The starting design was a 124-residue nanobody that sat against a strand and neighboring loops of its target, the eukaryotic ribosomal protein RpS20.

Target sequence: MSYAMKDGKGATEEAPTAHRIRITLTSRNVKSLEKVCADLIKGAKEKTLKVKGPVRMPTKMKIHKRLIDLVSPSEIVKQITSISIEPGVEVEVTIADA

Starting nanobody: QVQLVESVGGLVQPGDSLRLSCAASGPSFSDYRMAWFRQVPGKEREFVSHINRNGVANYADSVEGRFTISRDSAKRTVYLQMNTLAPEDTAAYYCAATRGRIILIDSPSNYDSWGQGTLVTVSS

Folding the sequences together gives this model.
């Protein structure tokens, strides 16, 4: 009897590493941009994430820009960003703390 | 579907500038996000820059302020202007493209079209 499995509820679930995630949204169509921002924020809140933004950025060359900041494992961001994106809206995800 | 061909790179001195171009052939150039990556032998490909379909650019911290990405839809070409080159910029540079809607722009796995690469050497 060299080993016995002890099941004392001691199994540690290793949580995925949470990252600072920045979602950058740009569009020439402000109504579409605001809708996509709202949909992403709603999805993030349903996952109980803390959300900062959307932050309005200065408009350059008639392109409107918003930033949304999250702290999240990357897999959860993939789930949140599995939404319908209106045409003309660009969405980029970057890891800010990597 | 899109085919990418980088311009010839070169051997340059520290402090020099070099402009790379990447010609895209195939339909729907305007539907693609474009990026540059670079690779030193024995290391993974490193993100350099990304330009979205509206022309909005993103840069790796290591090149921001020195490199500029741009695109020209009429010529179906993406460019990388590299200023103030240093020996640590020596690498094979790759042009990459994707039609992805939402991407982690600094991950090579998010790009499905790649050029063959071009060598840039900055003498030490």
């Amino acid at each position: 009897m060299s080993y016995a499995m002890k099941d004392g509820k001691g199994a540690t679930e290793e949580a995925p590493t949470a990252h600072r995630i920045r979602i950058t949204l740009t569009s020439r169509n402000v109504k579409s941009l605001e809708k996509v921002c709202a949909d992403l924020i709603k999805g993030a809140k349903e996952k109980t994430l803390k959300v900062k933004g959307p932050v309005r950025m200065p408009t350059k060359m008639k392109i409107h820009k918003r930033l949304i900041d999250l702290v999240s494992p990357s897999e959860i961001v993939k789930q949140i960003t599995s939404i319908s994106i209106e045409p003309g809206v660009e969405v980029e995800v970057t890891i800010a703390d990597a | 579907q899109v085919q990418l061909v980088e311009s010839v790179g070169g051997l340059v001195q520290p402090g020099d500038s070099l402009r790379l171009s990447c010609a895209a052939s195939g339909p729907s150039f305007s539907d693609y996000r474009m990026a540059w990556f670079r690779q030193v032998p024995g290391k993974e490909r490193e993100f350099v820059s990304h330009i979205n379909r509206n022309g909005v650019a993103n840069y790796a911290d290591s090149v921001e302020g020195r490199f500029t990405i741009s695109r020209d839809s009429a010529k179906r070409t993406v460019y990388l202007q590299m200023n103030t080159l240093a020996p640590e910029d020596t690498a094979a540079y790759y042009c990459a493209a994707t039609r992805g809607r939402i991407i982690l722009i600094d991950s090579p796995s998010n790009y499905d079209s790649w050029g063959q690469g071009t060598l840039v050497t900055v003498s030490s």

Residues are numbered sequentially along each chain, not by an antibody scheme. The binder's CDR1 and CDR2 loops gathered around target Glu90 and Glu92, while CDR3 paired backbone to backbone with target Val93 and laid hydrophobic side chains beside it. All structures, and all verdicts on whether a change helped, hurt or preserved binding, were computed rather than measured.

## Variant 1: positions 33, 54 and 101

The binder's arginine 33 was changed to serine, asparagine 54 to aspartate and arginine 101 to threonine. Arg33 had formed salt bridges with target Glu90 and Glu92, Asn54 had grazed the surface near Glu90, and Arg101 had rested on target Ile85. The variant likely ranked far below the starting design, which remained the working design. No reliable complex emerged, possibly because removing positive charge and adding negative charge suited the acidic site poorly.

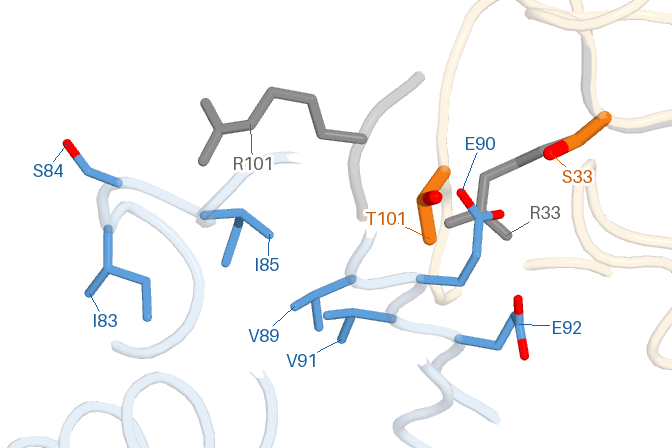
Arginine 101 to threonine and arginine 33 to serine, overlaid on the earlier pose near target Ile85, Glu90 and Glu92, with old side chains gray, new ones orange and target residues blue. Only one of the repeated predictions is pictured each time, with dashes for its possible hydrogen bonds; the text goes by what most predictions agree on, which may be fewer bonds.

## Variant 2: positions 56 and 101

Valine 56, which touched target Thr26 and Ile63, was changed to arginine, and arginine 101, on target Ile85, to phenylalanine. The pair rendered the modelled binder much less sticky. Its placement became uncertain, so contacts could not show which change was responsible.

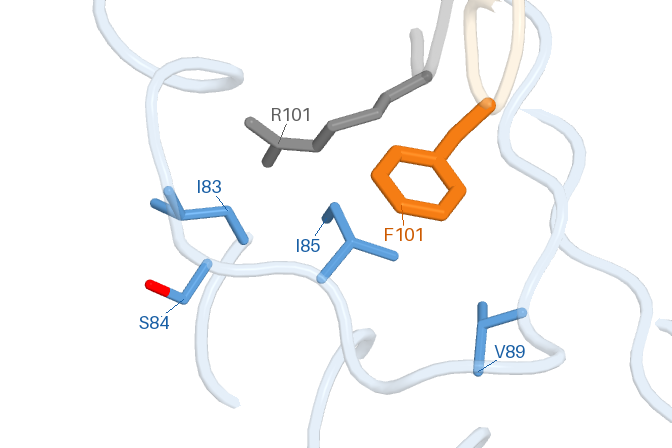
Arginine 101 to phenylalanine, overlaid on the earlier pose near target Ile85 and Val89.

## Variant 3: position 52

Asparagine 52, hydrogen bonded to target Thr26 and Glu92, was changed to glutamine. This pushed predicted binding sharply downward and left no dependable pose. Glutamine carries the same amide one carbon farther out, suggesting that reach mattered here.

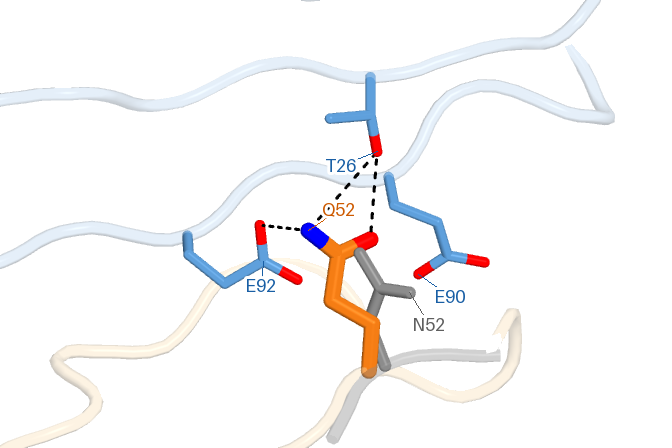
Asparagine 52 to glutamine beside target Thr26, Glu90 and Glu92.

## Variant 4: position 102

Isoleucine 102, nestled among target Thr81, Ile85 and Val91, was changed to glutamine. Calculations indicated that this was roughly neutral toward complex formation, and it was not kept. Gln102 found no lasting partner, but binder Ile103 now touched target Thr81, perhaps compensating.

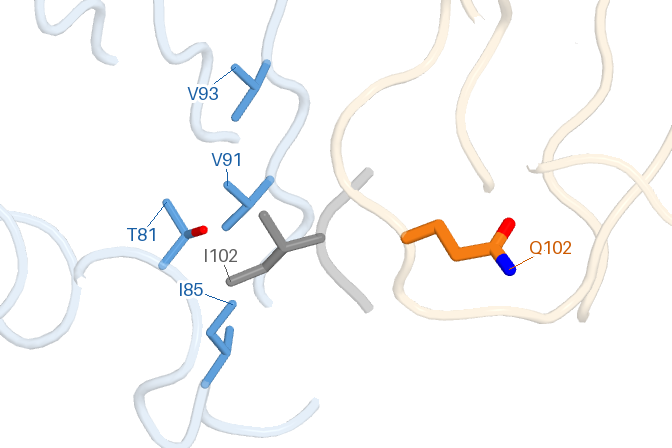
Isoleucine 102 to glutamine beside target Thr81, Ile85 and Val91.

## Variant 5: position 52

Changing asparagine 52 to arginine replaced the amide that linked target Thr26 and Glu92. The predicted effect on binding was strongly negative, with no convincing complex. Despite the nearby glutamates, positive charge apparently could not substitute for a short, well-placed side chain.

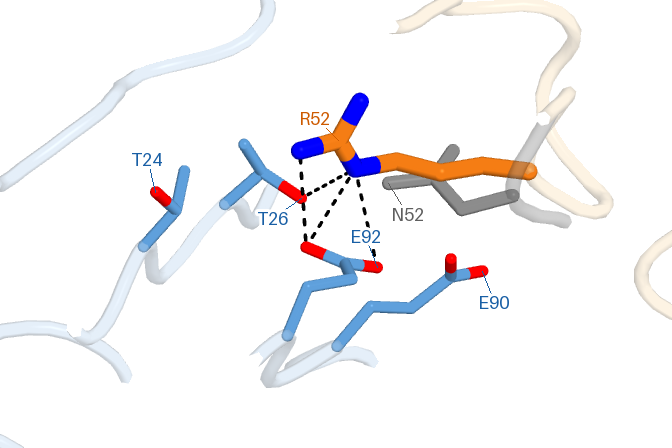
Asparagine 52 to arginine beside target Thr26, Glu90 and Glu92.

## Variant 6: positions 103 and 105

Isoleucine 103 was changed to serine and isoleucine 105 to valine. Both had made backbone hydrogen bonds with target Val93, and Ile105 had also covered target Glu92 and Thr94. In the modelled complex, this variant bound less favorably than the working design. The backbone bonds survived, but the Thr94 contact disappeared, and new CDR2 contacts with target Ile63 and Glu92 did not make up the difference. Serine, being less inclined to form strands, may have loosened CDR3.

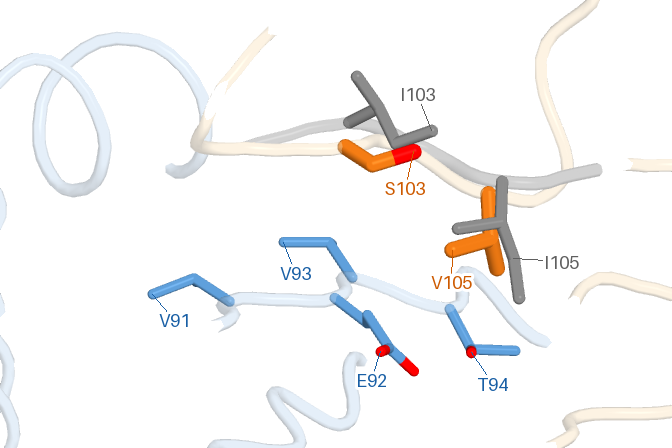
Isoleucine 105 to valine and isoleucine 103 to serine along target Val91 to Thr94.

## Variant 7: positions 102 and 105

Isoleucine 102, against target Thr81, Ile85 and Val91, was changed to methionine, and isoleucine 105, along target Glu92 to Thr94, to threonine. The binder then likely ranked below the working design. Met102 touched target Thr81 and Val93, while Thr105 only brushed Glu92 and lost its backbone bond. Weaker strand pairing was a plausible cause.

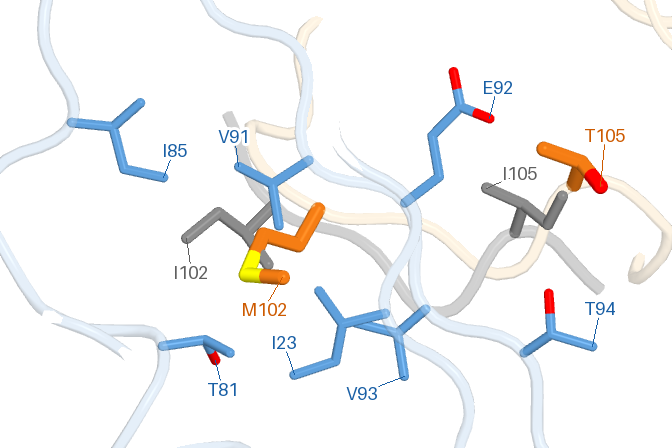
Isoleucine 102 to methionine and isoleucine 105 to threonine near target Thr81, Glu92 and Val93.

## Variant 8: positions 101, 103 and 105

Arginine 101 was changed to alanine, isoleucine 103 to proline and isoleucine 105 to glutamate. The arginine had touched target Ile85, and both isoleucines had paired with target Val93. These changes were predicted to leave the binder far less sticky, without a settled pose. Proline lacks the backbone hydrogen used in strand pairing, and Glu105 may have repelled target Glu92.

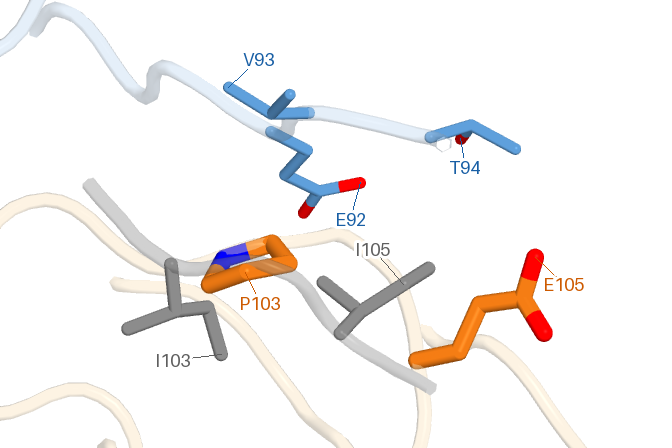
Isoleucine 105 to glutamate and isoleucine 103 to proline along target Glu92 to Thr94.

## Variant 9: position 101

Arginine 101, lying on target Ile85, was changed to glutamine. This hardly moved computed binding, and arginine was retained. Gln101 preserved the contact and hydrogen bonded to the backbone of target Thr81, so positive charge seemed dispensable here. Elsewhere, binder Asn58 gained a hydrogen bond to target Glu92, and the backbone of binder Arg53 lost one to target Glu90.

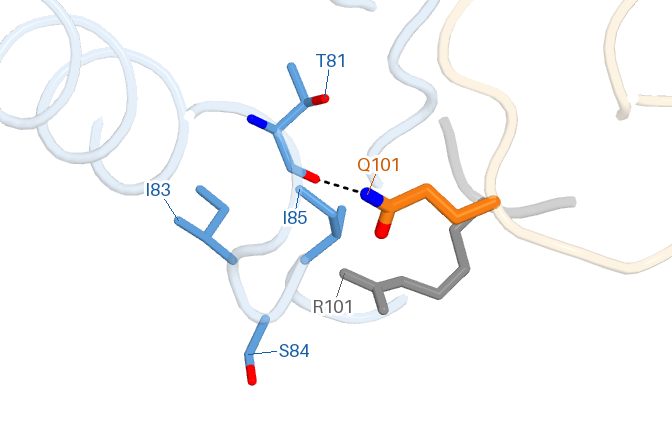
Arginine 101 to glutamine beside target Thr81 and Ile85.

## Variant 10: positions 52 and 101

Asparagine 52, the partner of target Thr26 and Glu92, was changed to valine, and arginine 101, on target Ile85, to glycine. Calculations indicated that the pair strongly disfavored complex formation and gave no trustworthy pose. Valine cannot make the amide's hydrogen bonds, although a more flexible CDR3 could also have contributed.

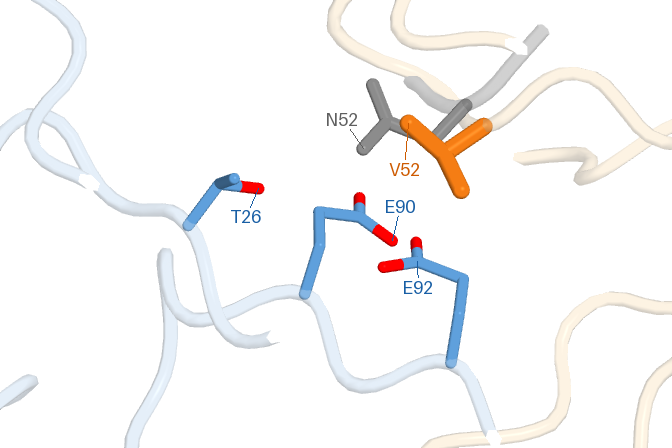
Asparagine 52 to valine beside target Thr26, Glu90 and Glu92.

## Variant 11: positions 102, 103 and 104

Isoleucines 102 and 103 were changed to valine, and leucine 104 to glutamate. Ile102 had touched target Thr81, Ile85 and Val91, Ile103 had paired with target Val93, and Leu104 had lain along target Val93 to Ile95. The predicted effect was positive, and this became the working design.

Val102 kept the same partners, Val103 added backbone bonding to target Val91, and Glu104 touched only Ile95. CDR2 shed some contacts with target Glu90 and Glu92 while gaining one with Ile63. Extended strand pairing may explain the gain, though no change was tested alone.

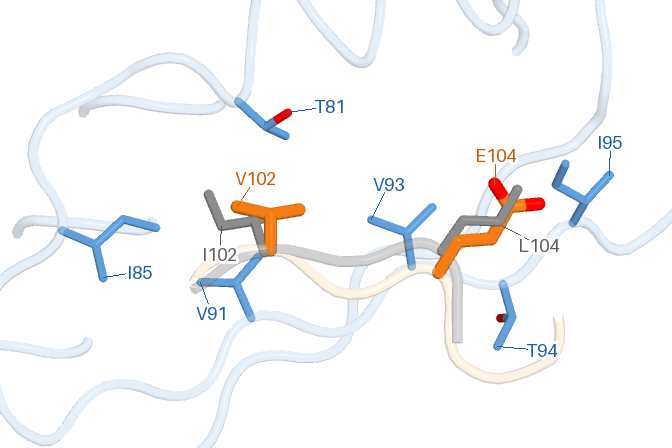
Isoleucine 102 to valine and leucine 104 to glutamate near target Thr81, Val91 and Ile95.

## Variant 12: positions 102 and 103

Valine 102, among target Thr81, Ile85 and Val91, and valine 103, paired with target Val91 and Val93, were both changed to phenylalanine. As modelled, the variant bound far less favorably than the working design and could not be placed reliably. The rings may have crowded the paired backbones apart.

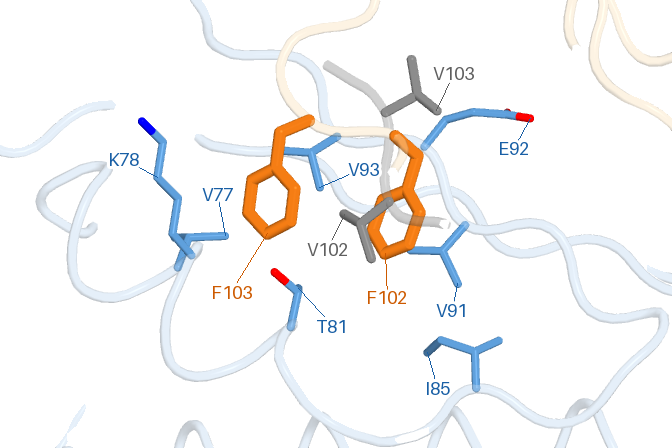
Valines 102 and 103 to phenylalanine near target Thr81, Ile85, Val91 and Val93.

## Variant 13: position 58

Asparagine 58, hydrogen bonded to target Glu92, was changed to tyrosine. The binder likely ranked above the working design, and the change was carried forward. Tyr58 kept a hydrogen bond to Glu92 and pressed against both it and target Thr24. This added surface apparently outweighed the loss of contact between binder Glu104 and target Ile95.

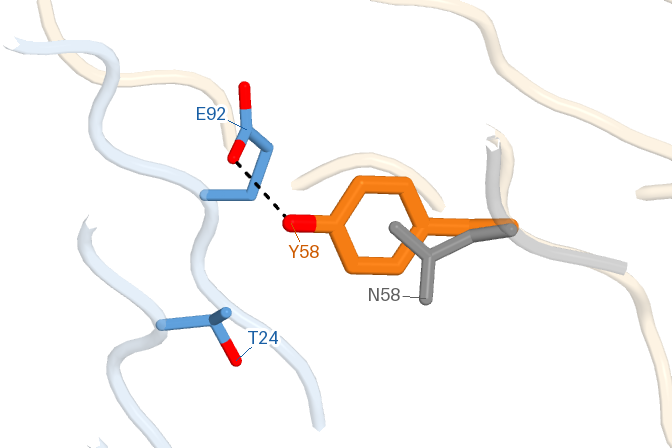
Asparagine 58 to tyrosine beside target Thr24 and Glu92.

## Variant 14: position 105

Isoleucine 105, covering target Glu92 and Thr94, was changed to valine. This left the binder about as sticky in the prediction, and isoleucine stayed. Val105 lost Thr94 but remained paired with target Val93, while binder Arg53 and Glu104 regained contacts. The result pointed toward Ser103 as the liability in variant 6, although the surrounding sequence differed.

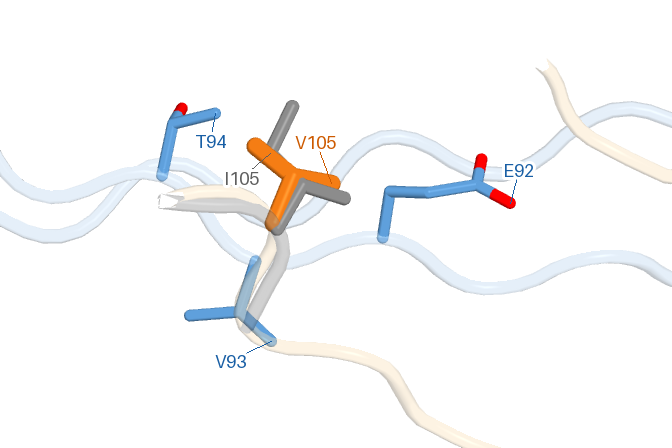
Isoleucine 105 to valine along target Glu92 to Thr94.

## Variant 15: positions 54 and 110

Asparagine 54, which skimmed target Arg28, Ile63, Gly88 and Glu90, was changed to leucine, and asparagine 110, which had no stable contact, to glutamate. Together they pushed predicted binding upward, and both were kept. Leu54 settled against target Thr26, Ser27, Ile63 and Glu90, while Glu110 formed a salt bridge with Lys78 on a target helix. Fuller packing, charge pairing or both could have helped.

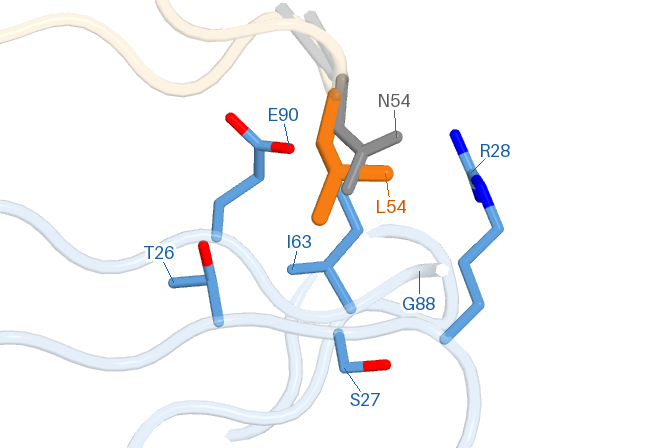
Asparagine 54 to leucine beside target Thr26, Ser27, Ile63 and Glu90.

## Variant 16: positions 33 and 101

Arginine 33, salt bridged to target Glu90, was changed to asparagine, and arginine 101 to aspartate. By then, Arg101 hydrogen bonded to the backbone of target Ile85, Glu86 and Val89. Calculations indicated that the changes strongly disfavored complex formation, leaving no credible pose. The probable reasons were that asparagine cannot form a salt bridge and aspartate cannot donate hydrogen bonds to backbone carbonyls.

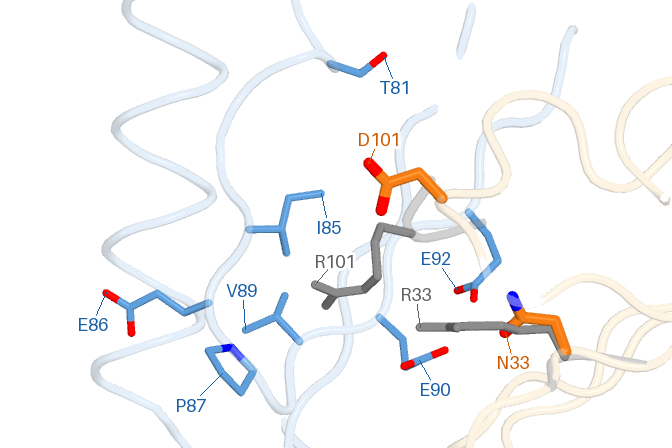
Arginine 101 to aspartate and arginine 33 to asparagine, overlaid on the earlier pose near target Ile85, Glu86 and Glu90.

## The final design

Variant 15 was the best overall and was predicted to bind far better than the start. It carried Leu54, Tyr58, Val102, Val103, Glu104 and Glu110.

Final nanobody: QVQLVESVGGLVQPGDSLRLSCAASGPSFSDYRMAWFRQVPGKEREFVSHINRLGVAYYADSVEGRFTISRDSAKRTVYLQMNTLAPEDTAAYYCAATRGRVVEIDSPSEYDSWGQGTLVTVSS

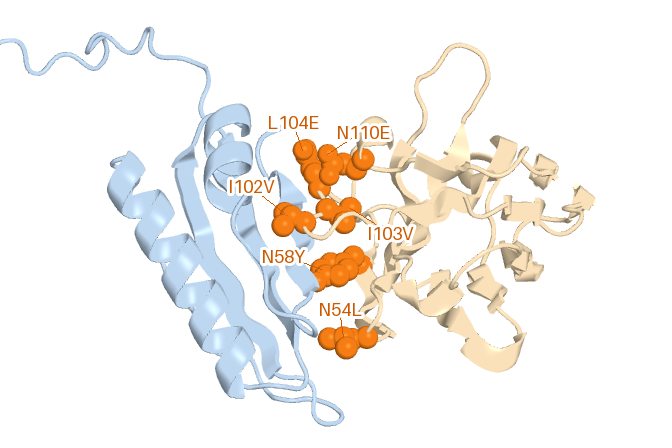
The final complex, with the target pale blue, the binder pale orange and side chains that differ from the start as orange spheres.

The predictions favored a CDR3 that paired with target Val91 and Val93, with compact, branched hydrophobic residues at binder positions 102, 103 and 105. Around target Glu90 and Glu92, they favored retaining binder Arg33, Arg53 and especially the short amide of Asn52, and adding tyrosine at 58. Hydrophobic binder residues at 54 and 56 covered target Thr26 and Ile63, glutamate at 110 complemented target Lys78, and position 101 accepted a long hydrogen-bond donor, either arginine or glutamine.

The predictions argued against replacing binder Asn52. They also disfavored combinations that removed both Arg33 and Arg101, put aromatic rings at 102 and 103, or introduced proline or polar side chains at 103 or 105.